# Tuning a minibinder against a cupredoxin domain-containing protein

The target is a cupredoxin domain-containing protein from Lactobacillaceae.

Target sequence: MQTATIIIKNGYQPTEVHFQAQQPAQIIFQQEDSSPCLNEVQSTALQFKVQLAVGDTKTVTIDTSQPGEYEFACGMNMFHGKVVIDS

Starting binder: GDEEEELRRKLRGLTLEQQLQLLVDIMRLYSAAGGEEREYFARYADIIGEVAVRKFRREYSAESVELLERYAREHPVARDEIRRIKRRGLQ

Co-folded model of the target and the binder:
């Protein structure tokens, strides 16, 4: 299981994470920011939308079946991040 | 466009303090950005400012004035924009 941890504080730290294709992967989001936008992290491309209150830790499973670069963002499209799936 | 109208709708649903926090966030992003990204953040900040002016006018009080003054004091990156909101809101 490939695991990346992203701290939510003034955006996403790190803003870019990498996974190998066709192997299980997950992102652990740790919410430390009270910004209204950062209360949600979402990706149309990766088909997830998660609500996070300050202090929450939530895990999102990442579909690694197709190599590529996939964006995610906060709920108001202000802060951005990227998931890179390497072949 | 439709994306800007949706953003305004979402912003109007927030409290004044939440709008000010977003302004602080966007100004931080703007200060670090260049090129097209910087233009995007500048437009975003303008929209937040427009909505915040209207909210401040509707909710004018000693408390809302103190809120603007506190945010301007605590967040230098957005200080000029917050002062502009206060000035425009009093007109």
């Amino acid at each position: 299981m490939q695991t990346a941890t992203i701290i939510i504080k003034n955006g996403y730290q790190p803003t870019e994470v990498h996974f190998q294709a066709q192997q299980p992967a997950q992102i652990i989001f740790q919410q430390e920011d009270s910004s209204p936008c950062l209360n949600e992290v979402q990706s149309t491309a990766l088909q997830f939308k998660v609500q996070l209150a300050v202090g929450d830790t939530k895990t999102v499973t990442i579909d690694t079946s197709q190599p590529g670069e996939y964006e995610f963002a906060c709920g108001m499209n202000m802060f951005h991040g990227k998931v890179v799936i390497d072949s | 466009g439709d994306e800007e109208e949706e953003l305004r709708r979402k912003l109007r649903g927030l409290t004044l303090e939440q709008q000010l926090q977003l302004l602080v966030d966007i100004m931080r992003l703007y200060s670090a950005a260049g090129g097209e990204e910087r233009e995007y953040f500048a437009r975003y900040a303008d929209i937040i400012g427009e909505v915040a002016v209207r909210k401040f006018r509707r909710e004018y009080s000693a408390e809302s004035v103190e809120l603007l003054e506190r945010y301007a004091r605590e967040h230098p990156v957005a200080r000029d924009e917050i002062r502009r909101i206060k000035r425009r809101g009093l007109q």

All structures and binding effects described here are predicted by computation, not measured in a laboratory.

## The central helices and the amino terminus

What happens when the binder's leucine 22 is mutated to valine and phenylalanine 41 to tyrosine? The design ranks far better than the start and becomes the incumbent, the best design so far, on which further mutations are made. In helix 2, the smaller Val22 still lies against target Pro36, Met76 and Met78, giving up Cys37. In helix 3, Phe41 only grazes target Met78, whereas Tyr41 has a hydroxyl and hydrogen-bonds to that residue's backbone. An easier fit and the new bond may both help, but this trial cannot separate them.

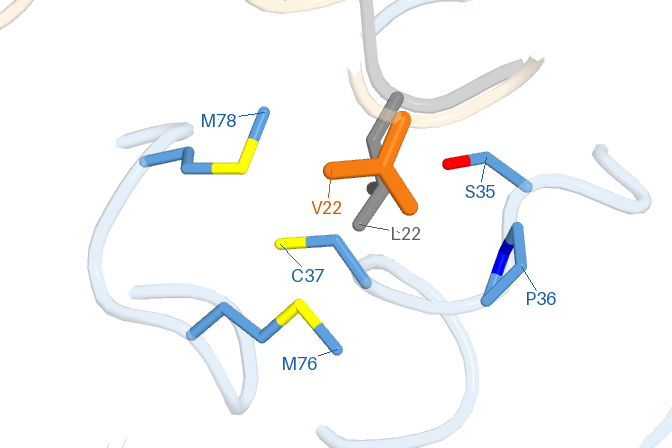
Leucine 22 to valine is shown with the old side chain gray, the new one orange, and target Ser35, Pro36, Cys37, Met76 and Met78 blue. These views use one predicted model apiece and draw its polar contacts as dashes; only those that persist from model to model count as bonds in the text.

Does mutating aspartate 2 to proline matter? The ranking hardly moves, and the incumbent stays. Neither residue keeps a contact with the target from this amino-terminal loop, which probably explains the indifference.

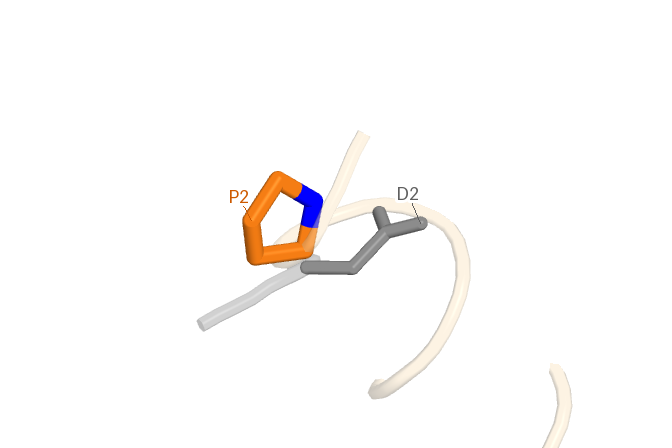
Aspartate 2 to proline is shown, with no target residue near enough to draw.

How does the binder fare with lysine 10 to isoleucine and tyrosine 41 to leucine? It is predicted to bind far more weakly, so neither is kept. Lys10, in helix 1, rests on target Met76 and hydrogen-bonds to the backbone of target Gly75; isoleucine preserves only the packing. Leu41 loses the bond to target Met78 and makes no lasting contact. Neither hydrocarbon side chain can satisfy a polar backbone group, so either could be responsible.

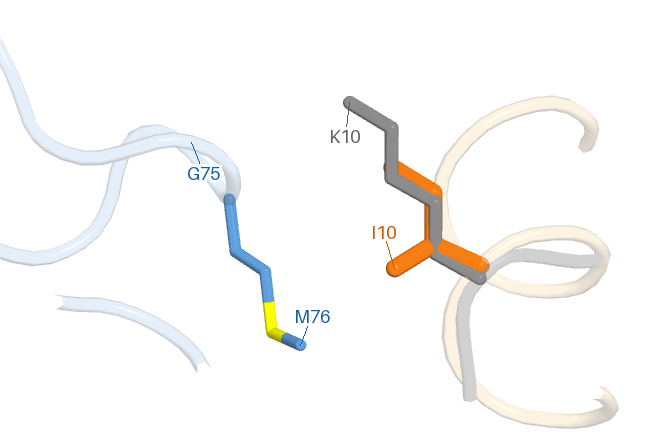
Lysine 10 to isoleucine appears beside target Gly75 and Met76.

What of lysine 10 to threonine with valine 22 to tyrosine? This pair ranks far worse and is dropped. The binder cannot be placed reliably on the target, so there are no new contacts to interpret. Threonine may be too short to reach target Gly75, and tyrosine too large for valine's place among target Pro36, Met76 and Met78, but both ideas are conjecture.

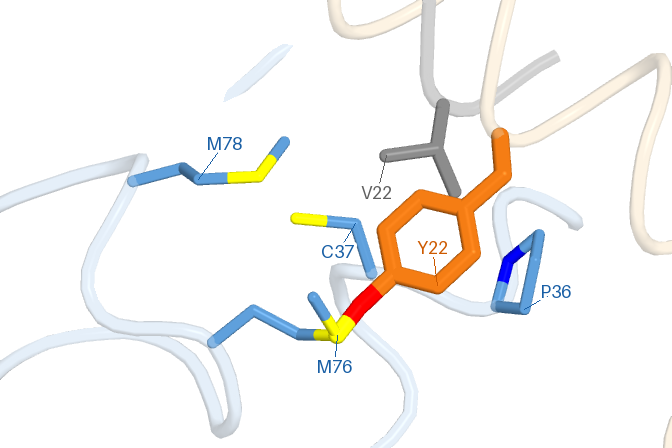
Valine 22 to tyrosine is drawn with target Pro36, Cys37, Met76 and Met78.

What follows from glutamine 18 to arginine with tyrosine 41 to isoleucine? Predicted binding is far weaker, and the incumbent stands. Arg18, in helix 2, retains glutamine's contact with target Pro36 and adds a hydrogen bond to the backbone of target Ser34. Ile41, however, loses hold of target Met78. The binder's Tyr40 and Tyr44 also lose their hydrogen bonds, to target Asn77 and Met76 respectively. A loosened helix 3 plausibly outweighs anything the arginine offers.

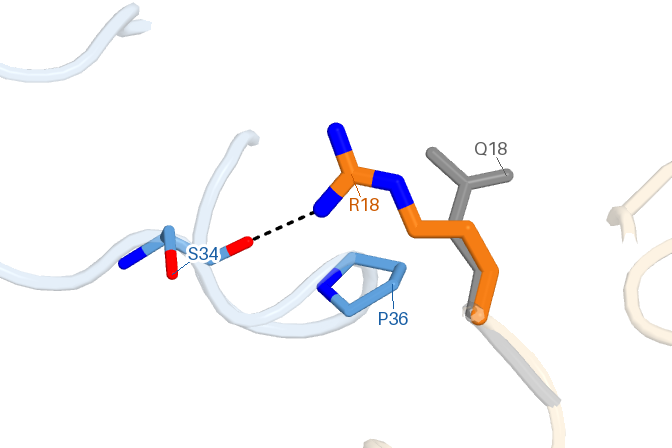
Glutamine 18 to arginine is shown near target Ser34 and Pro36.

## Helix 2 and the loop before it

What does leucine 29 to valine do? It ranks far worse and is rejected. Leu29 spans target Met78 and Phe79 from helix 2, while the shorter valine reaches only Phe79. Elsewhere, binder Val22 leaves target Met76, binder Tyr40 loses its bonds to target Asn77, and binder Asp25 approaches the like-charged target Asp33. New packing by binder Leu7 and Ile26 does not compensate. Leucine's reach appears to help seat the whole interface.

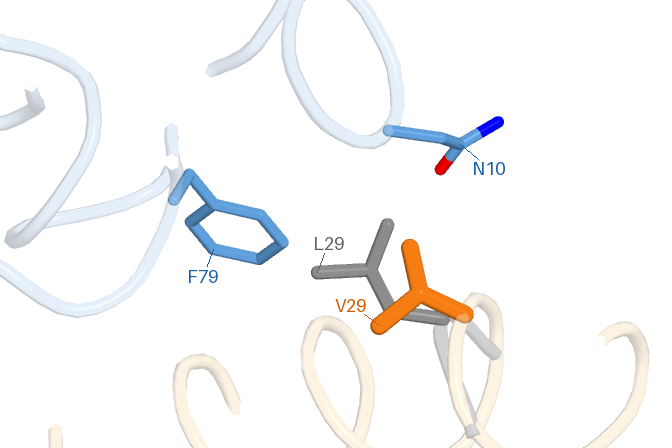
Leucine 29 to valine is shown by target Asn10 and Phe79, with the old binder laid onto the new pose.

How do leucine 14 to glycine and glutamine 18 to phenylalanine work together? The variant is predicted to bind far more weakly and is set aside. Leu14 covers target Pro36 and Met76 from the loop, which glycine, lacking a side chain, cannot do. Phe18 keeps Pro36 and picks up Met76, but binder Leu7, Val22 and Tyr40 all lose contacts. Lost packing, a more flexible loop or the bulky ring could each contribute.

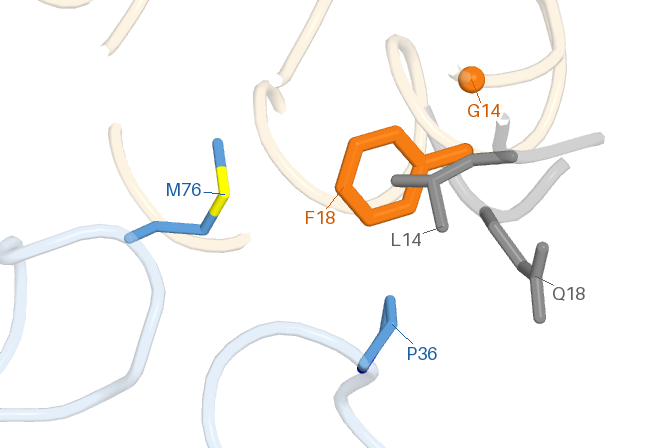
Leucine 14 to glycine and glutamine 18 to phenylalanine appear with target Pro36 and Met76.

Where does aspartate 25 to leucine rank? It ranks far worse than the incumbent, which stays. Asp25, in helix 2, hydrogen-bonds to target Ser35 and leans on target Phe79. Leucine touches both, as well as target Asn10, but cannot form the bond. Although some packing is gained elsewhere, binder Val22, Leu29 and Tyr40 lose contacts with target Met76, Met78 and Asn77 respectively. A greasy side chain seems ill suited to these partly polar surroundings.

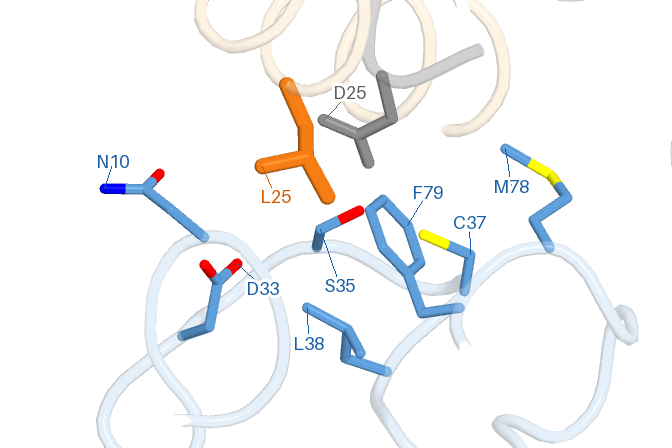
Aspartate 25 to leucine is drawn among target residues including Asn10, Ser35 and Phe79.

And aspartate 25 to serine? This ranks worse, though less severely than leucine, and is not kept. Serine maintains contact with target Phe79 but misses the bond to target Ser35, perhaps because it is too short. Binder Glu3 gains a hydrogen bond to target Asn77 without restoring the rank. Both replacements at position 25 suggest that the Ser35 bond is worth preserving.

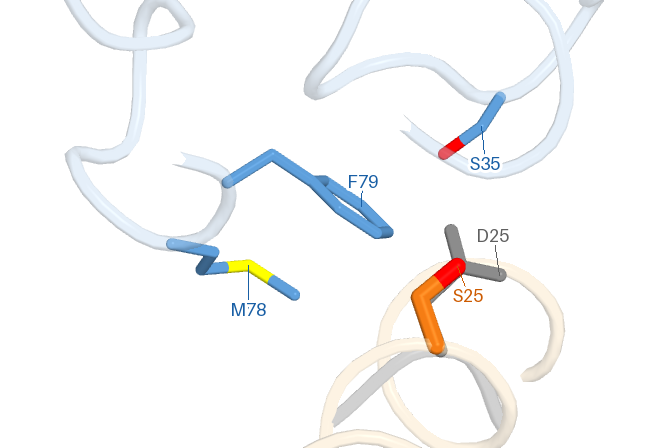
Aspartate 25 to serine is shown with target Ser35, Met78 and Phe79.

What is the effect of glycine 13 to proline? The design is predicted to bind more tightly and becomes the incumbent. Neither loop residue holds a contact with the target, so direct packing does not explain the gain. Proline restricts the backbone and may steady the loop that carries binder Leu14. The bond from binder Glu3 to target Asn77 appears again, but the previous trial shows that it does not guarantee improvement.

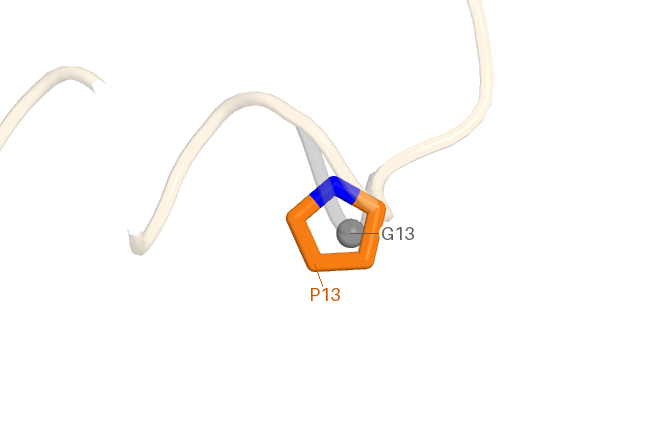
Glycine 13 to proline is shown, with no target residue within drawing range.

Does arginine 28 to glutamine change the ranking? It leaves it essentially level, and the incumbent keeps arginine. Arg28, in helix 2, hydrogen-bonds to target Asn10, which glutamine merely brushes. That bond seems to add little, perhaps because water can serve its partners nearly as well.

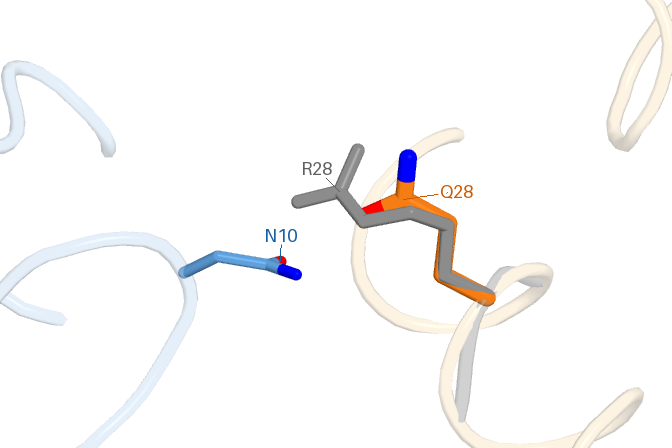
Arginine 28 to glutamine appears beside target Asn10.

What about arginine 28 to lysine, which retains the positive charge? Predicted binding is again about the same, so the incumbent is unchanged. Lysine also trades the hydrogen bond for a glancing contact with target Asn10. With glutamine and lysine faring alike, neither the bond nor the charge looks important.

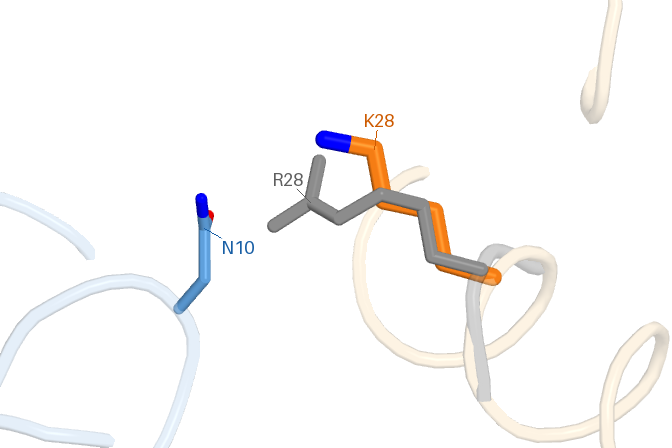
Arginine 28 to lysine appears beside target Asn10.

## Around the target's methionines

How does valine 22 to isoleucine compare? It ranks worse, and valine stays. Isoleucine meets the same target residues, Pro36, Met76 and Met78, but binder Leu14 loses its contact with Pro36. The extra carbon may crowd a snug site and push the neighboring loop away.

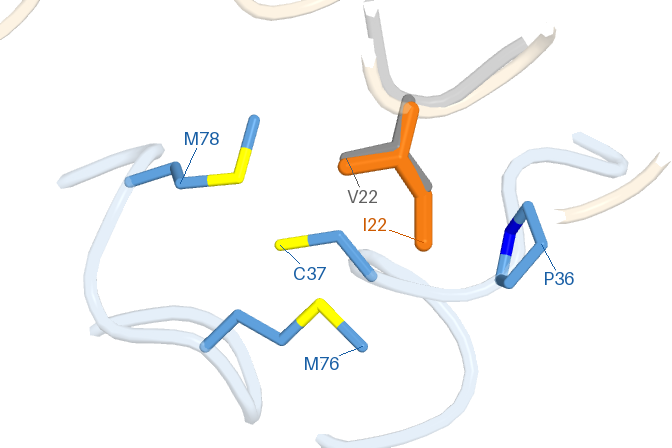
Valine 22 to isoleucine is drawn with target Pro36, Cys37, Met76 and Met78.

What comes of leucine 29 to phenylalanine with tyrosine 41 to tryptophan? Binding is predicted to be far weaker, and both are discarded. Phe29 keeps target Phe79 but exchanges Met78 for Asn10. Trp41 lies against target Met78 and Phe79 without tyrosine's backbone bond. Binder Tyr40 switches its backbone partner from target Asn77 to Met78, while binder Val22 trades target Met78 for Cys37. The larger rings appear to shift the interface, though neither can be blamed alone.

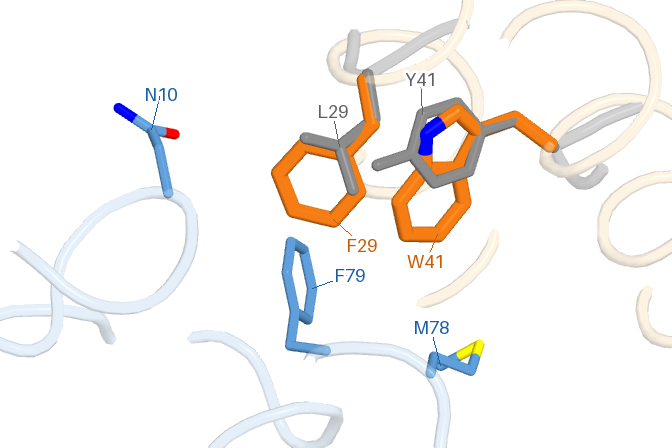
Leucine 29 to phenylalanine and tyrosine 41 to tryptophan are shown by target Asn10, Met78 and Phe79, with the old binder laid onto the new pose.

What if leucine 7 to isoleucine accompanies arginine 28 to glutamine? The pair ranks worse and is not adopted. Leu7, in helix 1, touches target Met76, whereas isoleucine, which branches closer to the backbone, makes no stable contact. Gln28 again only skims target Asn10. Because that mutation is neutral by itself, the change at position 7 is the likely cause.

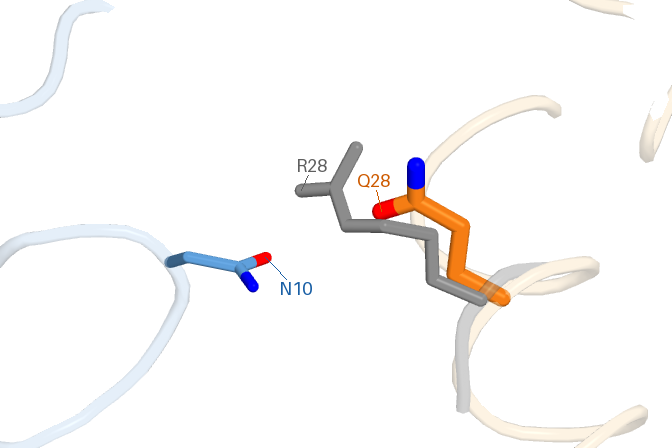
Arginine 28 to glutamine is drawn next to target Asn10.

How does valine 22 to leucine fare alongside tyrosine 40 to phenylalanine? This design is predicted to bind more weakly, leaving the incumbent in place. Leu22 keeps valine's contacts and regains target Cys37. Phe40, in helix 3, has no hydroxyl and forfeits the bonds to the backbone and side chain of target Asn77. That loss is a plausible cost, but so is extra bulk at position 22, given the isoleucine trial there.

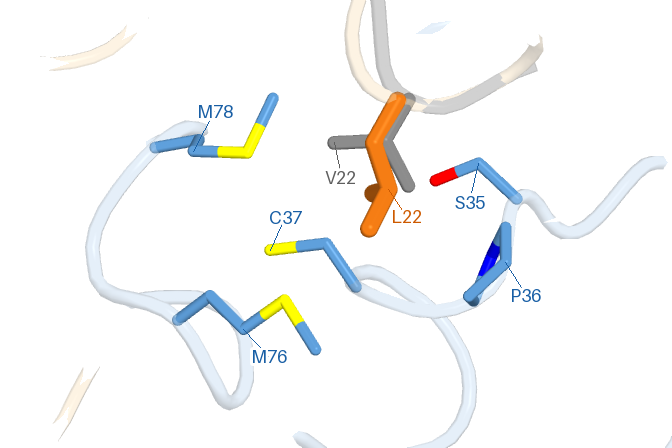
Valine 22 to leucine is shown among target Ser35, Pro36, Cys37, Met76 and Met78.

What does isoleucine 26 to alanine do? It ranks better and becomes the incumbent. Ile26, in helix 2, presses on target Met78, which alanine scarcely reaches. Binder Tyr41 now packs against Met78 as well as bonding to its backbone. The smaller residue probably leaves room for the tyrosine and methionine to settle together.

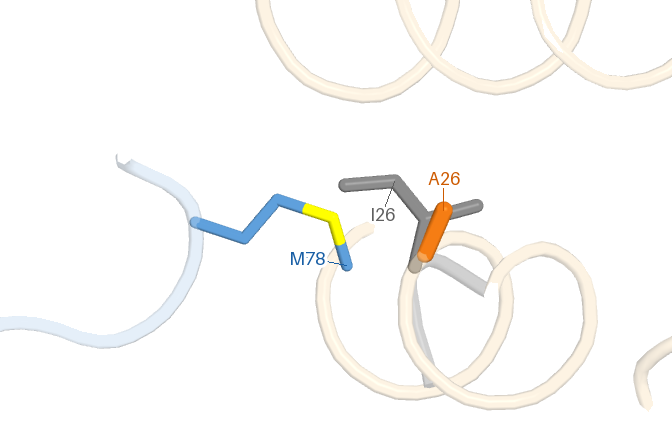
Isoleucine 26 to alanine appears beside target Met78.

## The whole interface

The best design carries leucine 22 to valine, phenylalanine 41 to tyrosine, glycine 13 to proline and isoleucine 26 to alanine. It ranks far better than the start, and its interface is predicted with confidence.

Final binder: GDEEEELRRKLRPLTLEQQLQVLVDAMRLYSAAGGEEREYYARYADIIGEVAVRKFRREYSAESVELLERYAREHPVARDEIRRIKRRGLQ

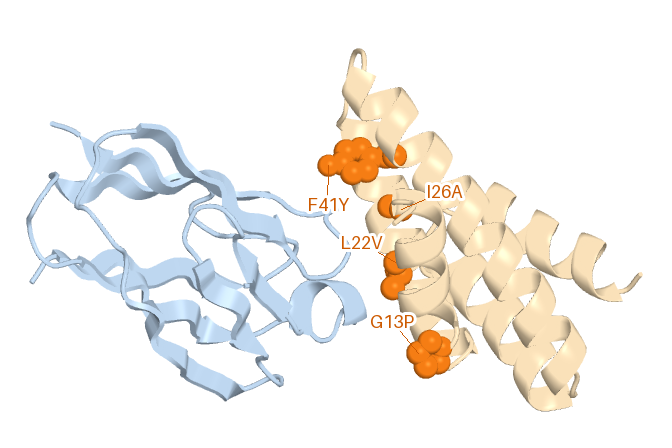
The final complex shows the target in pale blue and the binder in pale orange, with side chains that differ from the start as orange spheres.

The predictions favor a binder that surrounds target Pro36, Met76, Met78 and Phe79 with closely fitted nonpolar side chains. Binder Leu7 and Leu11 meet Met76, Leu14 meets Pro36, and Leu29 spans Met78 and Phe79. At the center, smaller residues are preferred: valine at binder position 22 and alanine at 26. Proline suits the loop at 13.

They also favor hydrogen bonds along the target loop from Gly75 to Met78, largely to its backbone, supplied by binder Lys10, Tyr40, Tyr41 and Tyr44. Binder Asp25 adds a bond to target Ser35, while position 28 tolerates arginine, lysine or glutamine.

The predictions argue against enlarging binder Val22, shortening Leu29 or giving up the hydrogen bond at Asp25. Replacing Leu7, Lys10, Leu14, Tyr40 or Tyr41 also looks unfavorable, although that evidence comes from paired mutations.